The target is Cysteine-rich VLP, from Bacillales, possibly a single domain of the full protein.

Target sequence: MTCKGCLETVHYTKEEVHALVEEQLLFEENLVDEATYQNRLDECEKCPHLQYETTCGFCGCFVAFRAKLADKECPSPENKRWYKKKGVT

Starting nanobody, numbered sequentially along the chain: QVQLQESGGGLVQAGGSLRLSCTASGRTSLTRYMGWFRQAPGKEREFVATVRWYDGRTDYADSVKGRFTISRDNAKNTVYLQMNSLKPEDTAVYYCAANLLFPSRSVSDVAYWGQGTQVTVSS

This is the structural model for those sequences.
């Protein structure tokens, strides 16, 4: 499974991750509200599969990017920590 | 980009109090944590306190717990460090720090730094 901004051969600084995520979010239209975003990020913070404090181990995506998208859900195959939001299609 | 500017440093006698401020420009929801580190002469920069921006949850180094209080003001994009019961060992340059997503007590995990403000505690 491939995610935008997820490059396995490149090691990004926190500032670079910030810039990449902000840049990619400019092209997305279907975003969750701030409260939902922060709650999803809180779940990712607790997750033992969070890698490098930036990346989900299940999908290889920056959590800061994926968690902002309304039509996405936690990529965990069995115990999803957050789900798609209604009314975003 | 996030730019951080500290203020409020100075000279204070042991047992006294001081309040540091850090104004952040360009902050977004991606900069979820802000905080303070400090560096005494000849020592490594060390974690002092952090606050989660959206709900105000805090964490402190053991050496300052109970004496220092971190807080933030959303309207002013400003983080504060109230330092009470100051000791000579609190003497250091205090740096405002902004993290992206998750809390860290490590210097290497900070995304943005301020230029620092000097705090000197005399006996």
């Amino acid at each position: 499974m491939t995610c935008k901004g997820c490059l396995e051969t490149v090691h990004y600084t926190k500032e670079e991750v910030h810039a990449l995520v902000e840049e990619q979010l400019l092209f997305e239209e279907n975003l969750v509200d701030e409260a939902t975003y922060q709650n999803r990020l809180d779940e990712c913070e607790k997750c033992p599969h969070l890698q490098y404090e930036t990346t989900c181990g299940f999908c290889g995506c920056f959590v800061a990017f994926r968690a902002k998208l309304a039509d996405k859900e936690c990529p965990s195959p069995e115990n999803k920590r957050w789900y798609k939001k209604k009314g975003v299609t | 980009q996030v730019q951080l500017q500290e203020s409020g440093g100075g000279l204070v006698q042991a047992g006294g109090s001081l309040r540091l401020s850090c104004t952040a420009s360009g902050r977004t929801s991606l900069t979820r944590y802000m905080g303070w580190f400090r560096q005494a002469p000849g020592k490594e920069r060390e974690f002092v306190a952090t606050v989660r921006w959206y709900d105000g949850r805090t964490d402190y180094a053991d050496s300052v717990k109970g004496r220092f209080t971190i807080s933030r003001d959303n309207a002013k994009n400003t983080v504060y460090l109230q330092m009470n019961s100051l000791k000579p060992e609190d003497t250091a340059v205090y740096y405002c720090a902004a993290n992206l997503l998750f809390p860290s007590r490590s210097v290497s995990d900070v995304a943005y730094w301020g230029q620092g403000t000097q705090v000197t505690v005399s006996s």

All structures and binding effects here are computational predictions, with no experimental measurement behind them.

Is binding impaired by Tyr112His, in the binder's CDR3? No, it is predicted to be preserved. Tyr112 rests against the target's Glu15 and His18 and hydrogen-bonds to His18. Histidine, a smaller ring that can also hydrogen-bond, gives up the packing with His18 but keeps the rest. With no clear gain, the starting design remains the baseline.

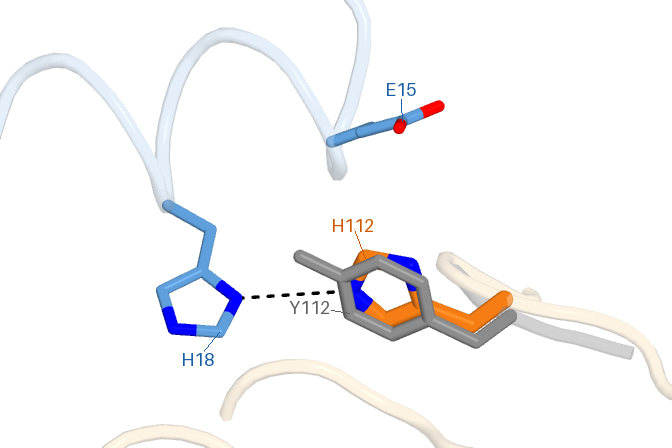
Tyr112His beside the target's Glu15 and His18, with the old side chain in gray, the new one in orange and target residues in blue. Only one of the repeated predictions is pictured each time, with dashes for its possible hydrogen bonds; the description keeps to bonds found in a majority of the models.

What does Tyr54Leu, in CDR2, do to binding? Very little, by prediction. Tyr54 leans on the target's Gln38 and hydrogen-bonds to Asp42, while leucine makes no lasting contact. The binder also loses Thr28's hydrogen bond to target Glu22 and Leu30's contact with target Val21. The contacts don't explain why these losses cost so little, and the edit is not kept.

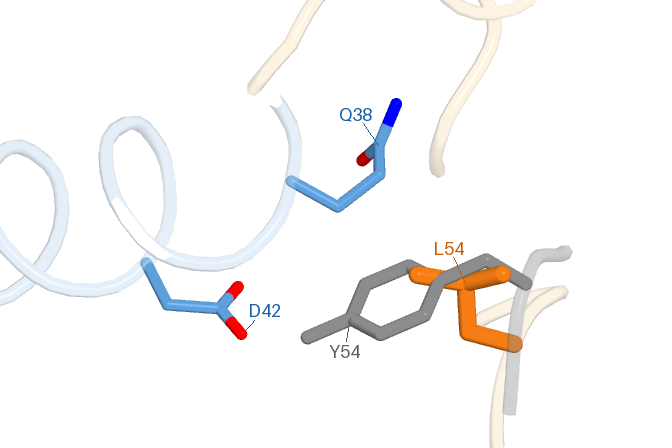
Tyr54Leu with the target's Gln38 and Asp42.

How does binding shift, if at all, with Leu30Pro in CDR1? The prediction shifts sharply downward. Leu30 nestles among the target's His18, Val21, Glu22 and Tyr37, but the proline variant cannot be placed reliably on the target. Proline restricts the backbone and has no amide hydrogen to donate, so it may distort the loop.

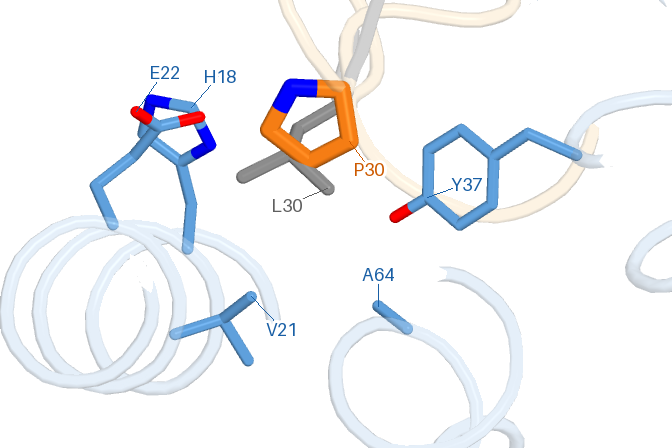
Leu30Pro with the target's His18, Val21, Glu22, Tyr37 and Ala64.

If Arg32Lys went into CDR1, would the complex be more or less stable? Far less stable, as modelled. Arg32 forms salt bridges with the target's Asp42 and Glu45, hydrogen-bonds to Gln38, and lies along Gln38 and Leu41. Lysine keeps the charge, yet no dependable binding arrangement emerges. Arginine's broad, flat guanidinium group can probably engage several partners in a way a single amine cannot.

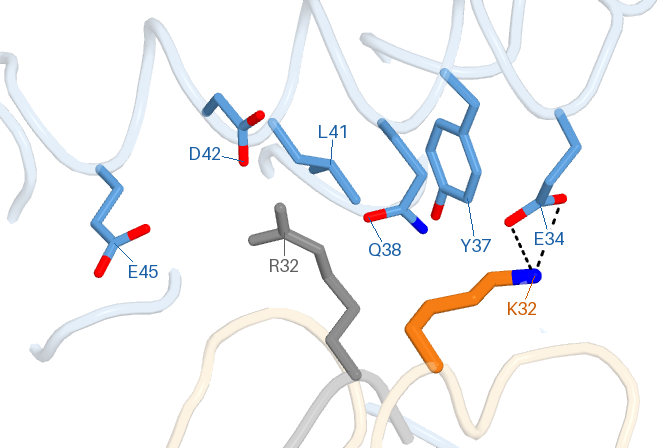
Arg32Lys with target residues including Gln38, Leu41, Asp42 and Glu45.

Does Arg32Leu weaken binding? Yes, the predicted loss is large, and the binder's position becomes uncertain. Leucine could in principle stand in for arginine's contact with the target's Leu41, but it has nothing to offer Asp42 and Glu45. The baseline keeps its arginine.

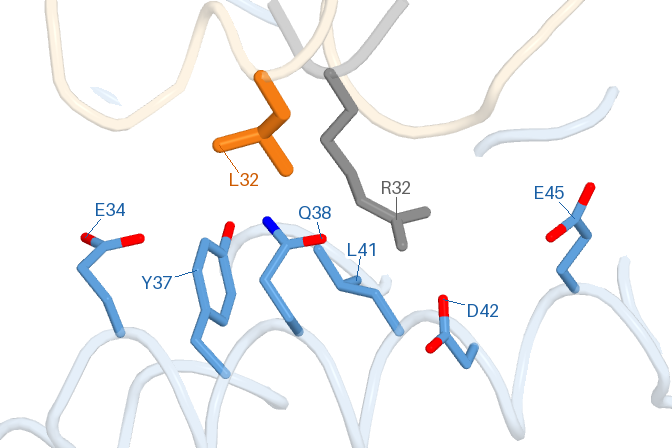
Arg32Leu with target residues including Gln38, Leu41, Asp42 and Glu45.

Briefly, what about Arg32Ile and binding? It is predicted to suffer badly, again without a trustworthy model of the complex. Isoleucine is short, nonpolar and branched close to the backbone, so it cannot reproduce arginine's salt bridges or its hydrogen bond to the target's Gln38.

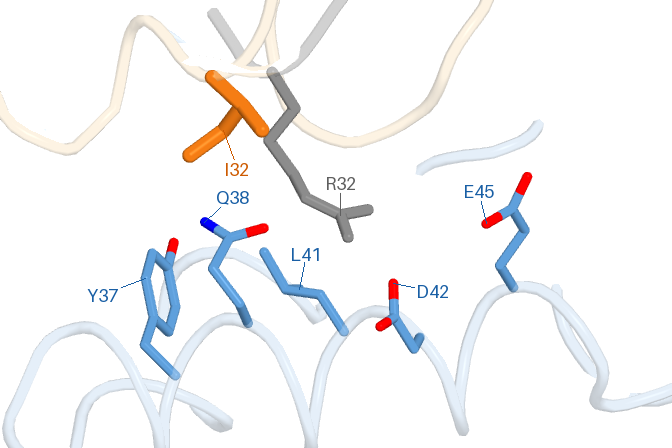
Arg32Ile with the target's Tyr37, Gln38, Leu41, Asp42 and Glu45.

Which way does binding move with Leu30Phe? Downward, in the prediction, though less steeply than with proline. The variant has no settled position on the target. A bulky, rigid ring may be too much for the space leucine occupies between the target's His18, Val21, Glu22 and Tyr37.

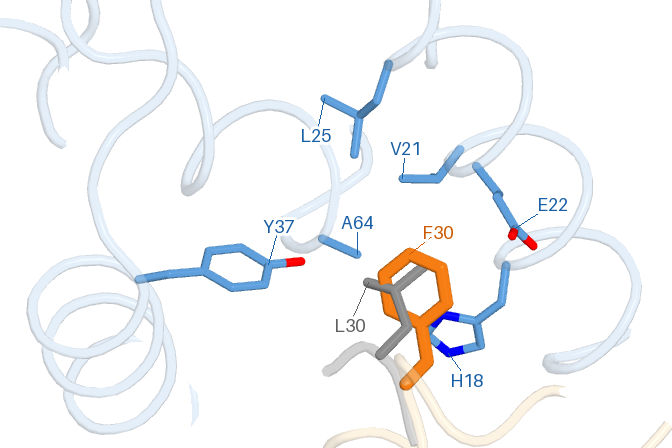
Leu30Phe with target residues including His18, Val21, Glu22 and Tyr37.

Would Thr31Ser, in CDR1, make the complex more or less stable? Less stable, by computation. Thr31 only grazes the target's His18, and serine merely removes a methyl group, yet the binder's placement becomes doubtful. So light a contact doesn't explain the result. Threonine may help hold the loop in shape.

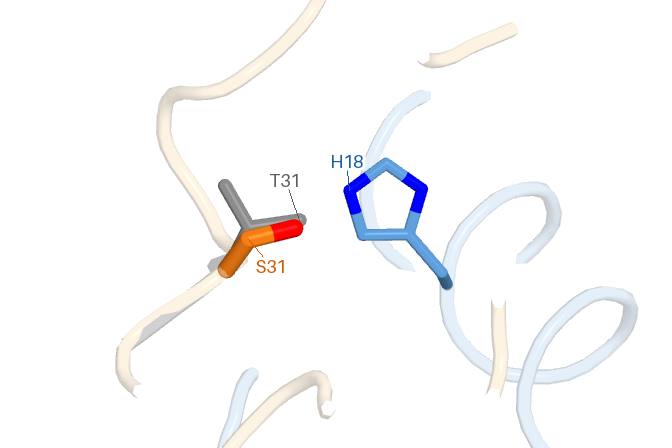
Thr31Ser beside the target's His18.

Is binding harmed by Arg32Met? Yes, the prediction is far worse, and no convincing complex forms in the model. Methionine is long and flexible like arginine, but carries no charge for the target's Asp42 and Glu45. Taken with the lysine result, this suggests that the site needs reach, charge and hydrogen bonding together.

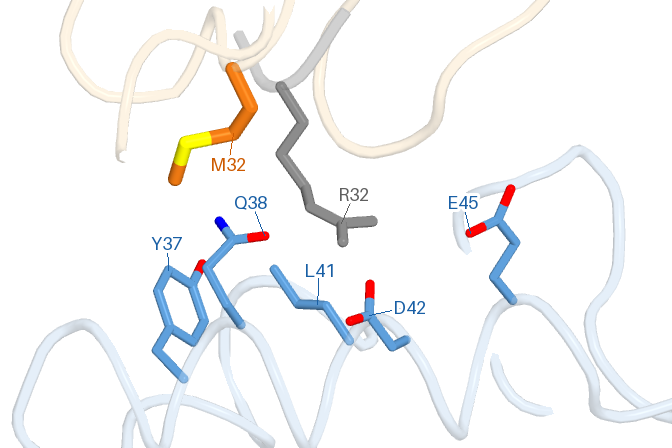
Arg32Met with the target's Tyr37, Gln38, Leu41, Asp42 and Glu45.

What effect does Ser29Leu, in CDR1, have on binding? It is predicted to impair it. Ser29 sits just within reach of the target's Glu34, Tyr37 and Gln38, and with leucine there the docking is unreliable. A larger, greasy side chain is plausibly a poor match for this polar stretch of helix.

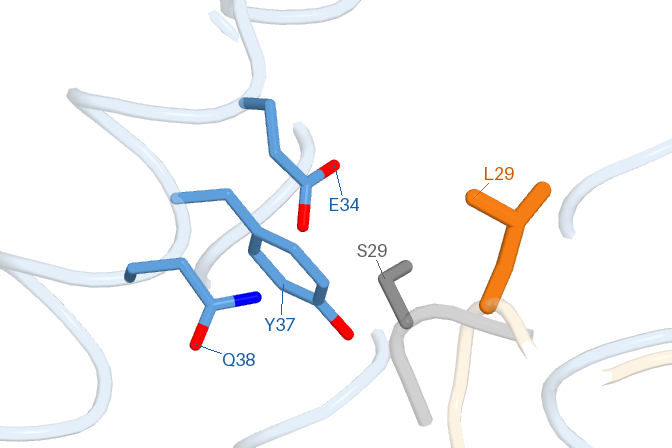
Ser29Leu with the target's Glu34, Tyr37 and Gln38.

How does binding change with Leu30Ser? The prediction moves upward. Serine trades leucine's nonpolar contacts for hydrogen bonds to the target's His18 and Glu22. Its neighbours join in: Thr28 gains a hydrogen bond to target His18, and Ser29 bonds to target Glu34 and Lys68. A small polar residue seems to let the loop settle against the target, which neither proline nor phenylalanine would encourage. Leu30Ser becomes the baseline.

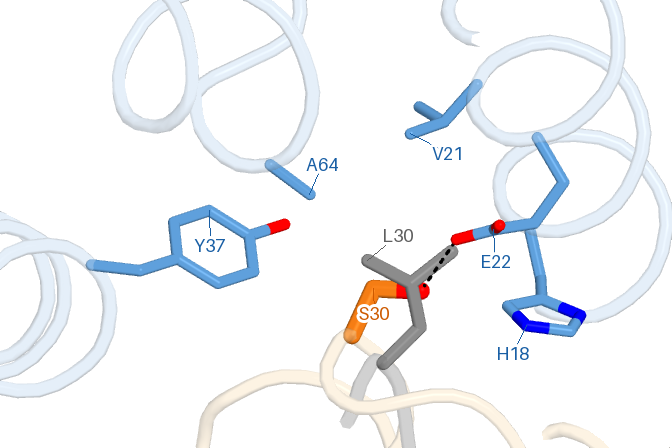
Leu30Ser with the target's His18, Val21, Glu22, Tyr37 and Ala64.

If Tyr112His went into this new baseline, would the complex be more or less stable? Much less stable, as predicted. Locally it behaves as before, keeping the Glu15 contact and the hydrogen bond to His18 while losing the packing with His18. This time, however, Ser29 also loses its bond to target Lys68, and Arg32 its bond to the backbone of target Gln38. The local contacts don't explain the difference, but an edit tolerated in one design can evidently be costly in another.

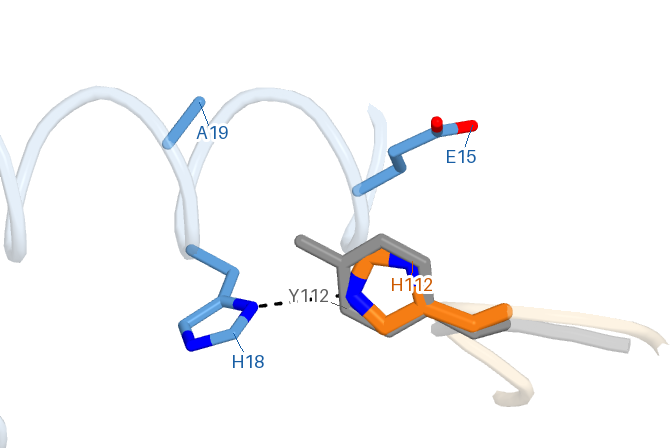
Tyr112His with the target's Glu15, His18 and Ala19.

Does Leu101Val, in CDR3, impair binding? No, predicted binding holds about level. Leu101 touches the target's Leu41 and Val63, and the shorter valine keeps Val63 while exchanging Leu41 for Glu45. The binder's Tyr33 and Tyr54 also draw against target Glu45 and Asp42, respectively. Either nonpolar side chain seems to serve, and the baseline keeps leucine.

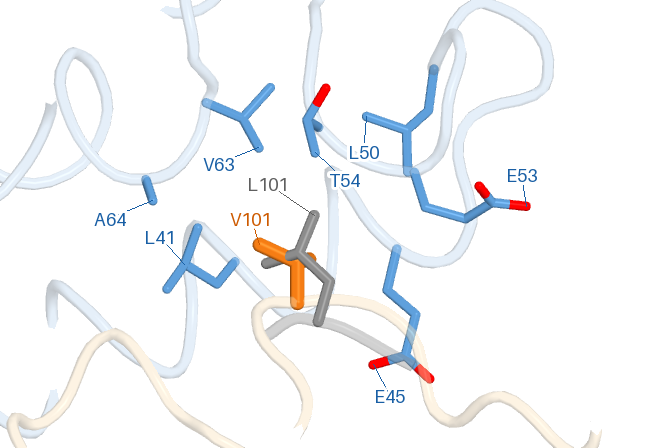
Leu101Val with target residues including Leu41, Glu45 and Val63.

And Arg32Leu, now with serine at position 30? It is again predicted to impair binding severely, leaving the binder's placement unresolved. In this baseline Arg32 hydrogen-bonds to the backbone of the target's Gln38, on top of its side-chain bond, its salt bridges and its contact with Leu41. The extra hydrogen bonds nearby apparently cannot make up for losing it.

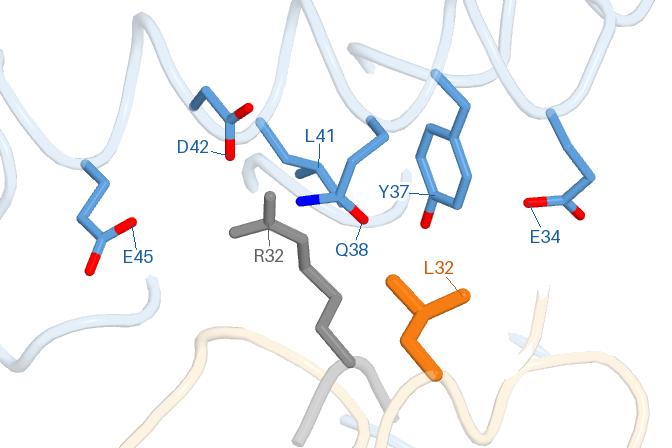
Arg32Leu with target residues including Gln38, Leu41, Asp42 and Glu45.

Does binding shift with Leu100Gln, in CDR3? Yes, steeply downward in the prediction. Leu100 fits against the target's Lys14, Val17 and His18, whereas glutamine finds no stable partner. The binder's Asn99 picks up target His18 and Phe102 picks up target Leu41, but Thr28 loses its bond to His18 and Leu101 slips off Leu41. The patch around Val17 probably needs a nonpolar side chain to cover it.

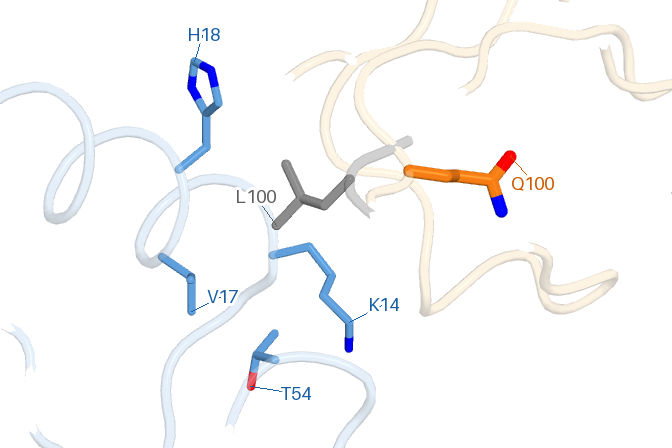
Leu100Gln with the target's Lys14, Val17, His18 and Thr54.

Would the complex be more or less stable with Tyr54His? More stable, as modelled. Histidine preserves both of tyrosine's roles, resting on the target's Gln38 and hydrogen-bonding to Asp42. Meanwhile the binder's Tyr33 closes against target Glu45, and Arg52 regains the salt bridge to Glu45 that it had in the starting design. The smaller polar ring may let these neighbours approach while keeping the bond that leucine could not make. Tyr54His joins Leu30Ser in the baseline.

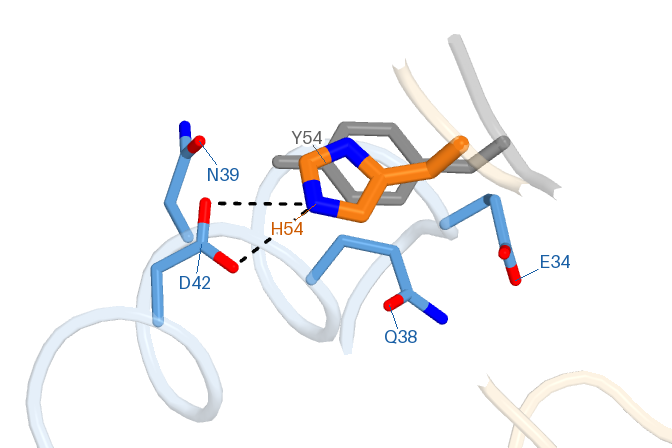
Tyr54His with the target's Glu34, Gln38, Asn39 and Asp42.

Is binding impaired by Thr31Ile? Yes, heavily, according to the prediction. Threonine's light touch on the target's His18 disappears, and the binder shifts position. Arg27 gains a salt bridge to target Glu22, and Ser30 and Leu101 gain contacts with target His18 and Ala64, but Thr28 loses its hold on His18 and Glu22. Since serine also fared worse, the loop may depend on threonine's combination of a hydroxyl and a compact branch.

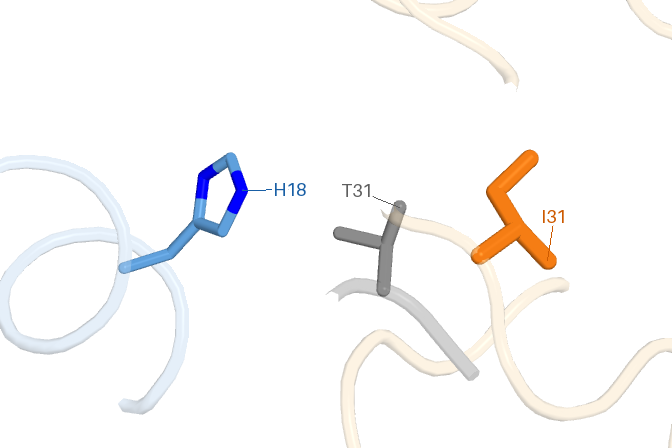
Thr31Ile beside the target's His18.

In short, what does Phe102Asn, in CDR3, do to binding? It is predicted to improve it. Phe102 lies against the target's Glu45 and its loop residues Leu50 and Glu53. Asparagine keeps only Glu53, while the binder's Leu101 takes up contact with Glu45. A small polar residue may suit these acidic surroundings better than a large hydrophobic ring, although the contacts alone don't establish that. Phe102Asn is carried into the baseline.

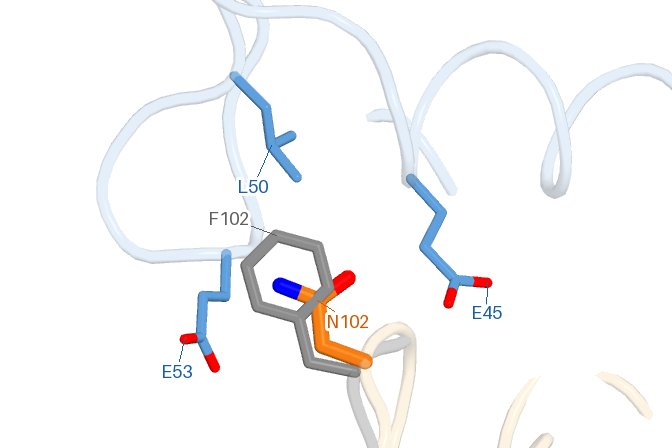
Phe102Asn with the target's Glu45, Leu50 and Glu53.

How does binding respond to Tyr33Glu, in CDR1? The prediction drops sharply, with no credible placement of the binder. Tyr33 both hydrogen-bonds to the target's Glu45 and rests against it. Glutamate removes the ring and brings a negative charge toward another one, so repulsion is a likely cause. The edit is discarded.

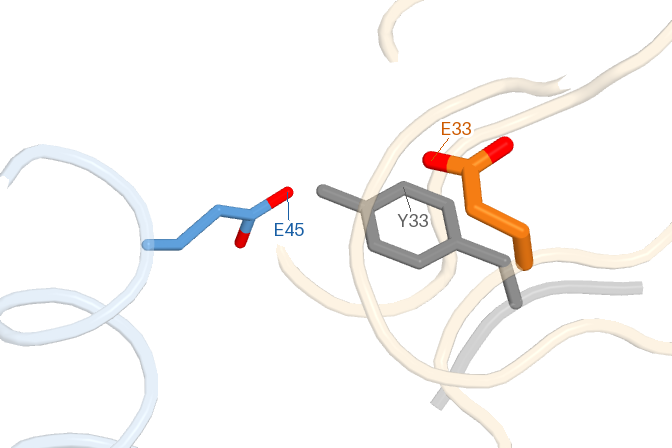
Tyr33Glu beside the target's Glu45.

The best design overall is Leu30Ser + Tyr54His + Phe102Asn. It is predicted to bind far better than the starting nanobody, and its interface is modelled with confidence.

Final sequence: QVQLQESGGGLVQAGGSLRLSCTASGRTSSTRYMGWFRQAPGKEREFVATVRWHDGRTDYADSVKGRFTISRDNAKNTVYLQMNSLKPEDTAVYYCAANLLNPSRSVSDVAYWGQGTQVTVSS

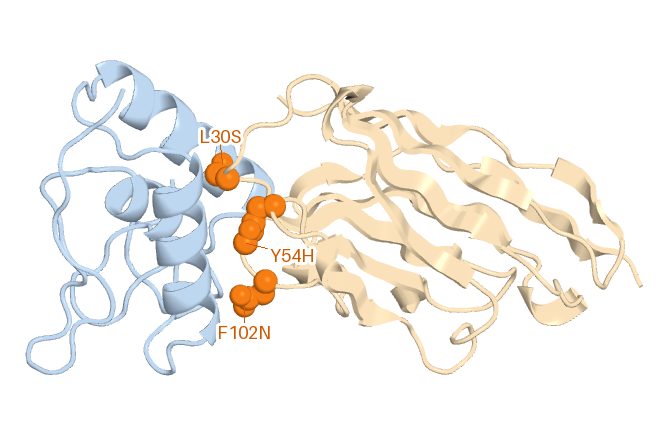
The final complex, with the target in pale blue, the binder in pale orange and the side chains that differ from the start as orange spheres.

For this target, the predictions favor a binder built around the helix bearing Gln38, Leu41, Asp42 and Glu45. Binder Arg32 engages this face, and no replacement tried comes close, even lysine. Arg52 adds salt bridges to the same acidic residues, Tyr33 hydrogen-bonds to Glu45, and a compact polar ring at position 54 meets Gln38 and Asp42.

Along CDR1 they favor small hydroxyl-bearing side chains: Thr28 and Ser30 to hydrogen-bond with the target's His18 and Glu22, Ser29 to reach Glu34, and threonine specifically at position 31. In CDR3 they favor leucine at 100 over the target's Val17, leucine or valine at 101 beside Val63, and asparagine over phenylalanine at 102 near Glu53. Tyrosine is the safer choice at 112, against the target's Glu15 and His18.

They weigh against proline at binder position 30, larger nonpolar side chains at 29 to 31, a polar replacement for Leu100, and a negative charge facing the target's Glu45. The modelled gains all come from exchanging a large hydrophobic or aromatic residue for a smaller, more polar one beside acidic target residues, while leaving Arg32 and Leu100 in place.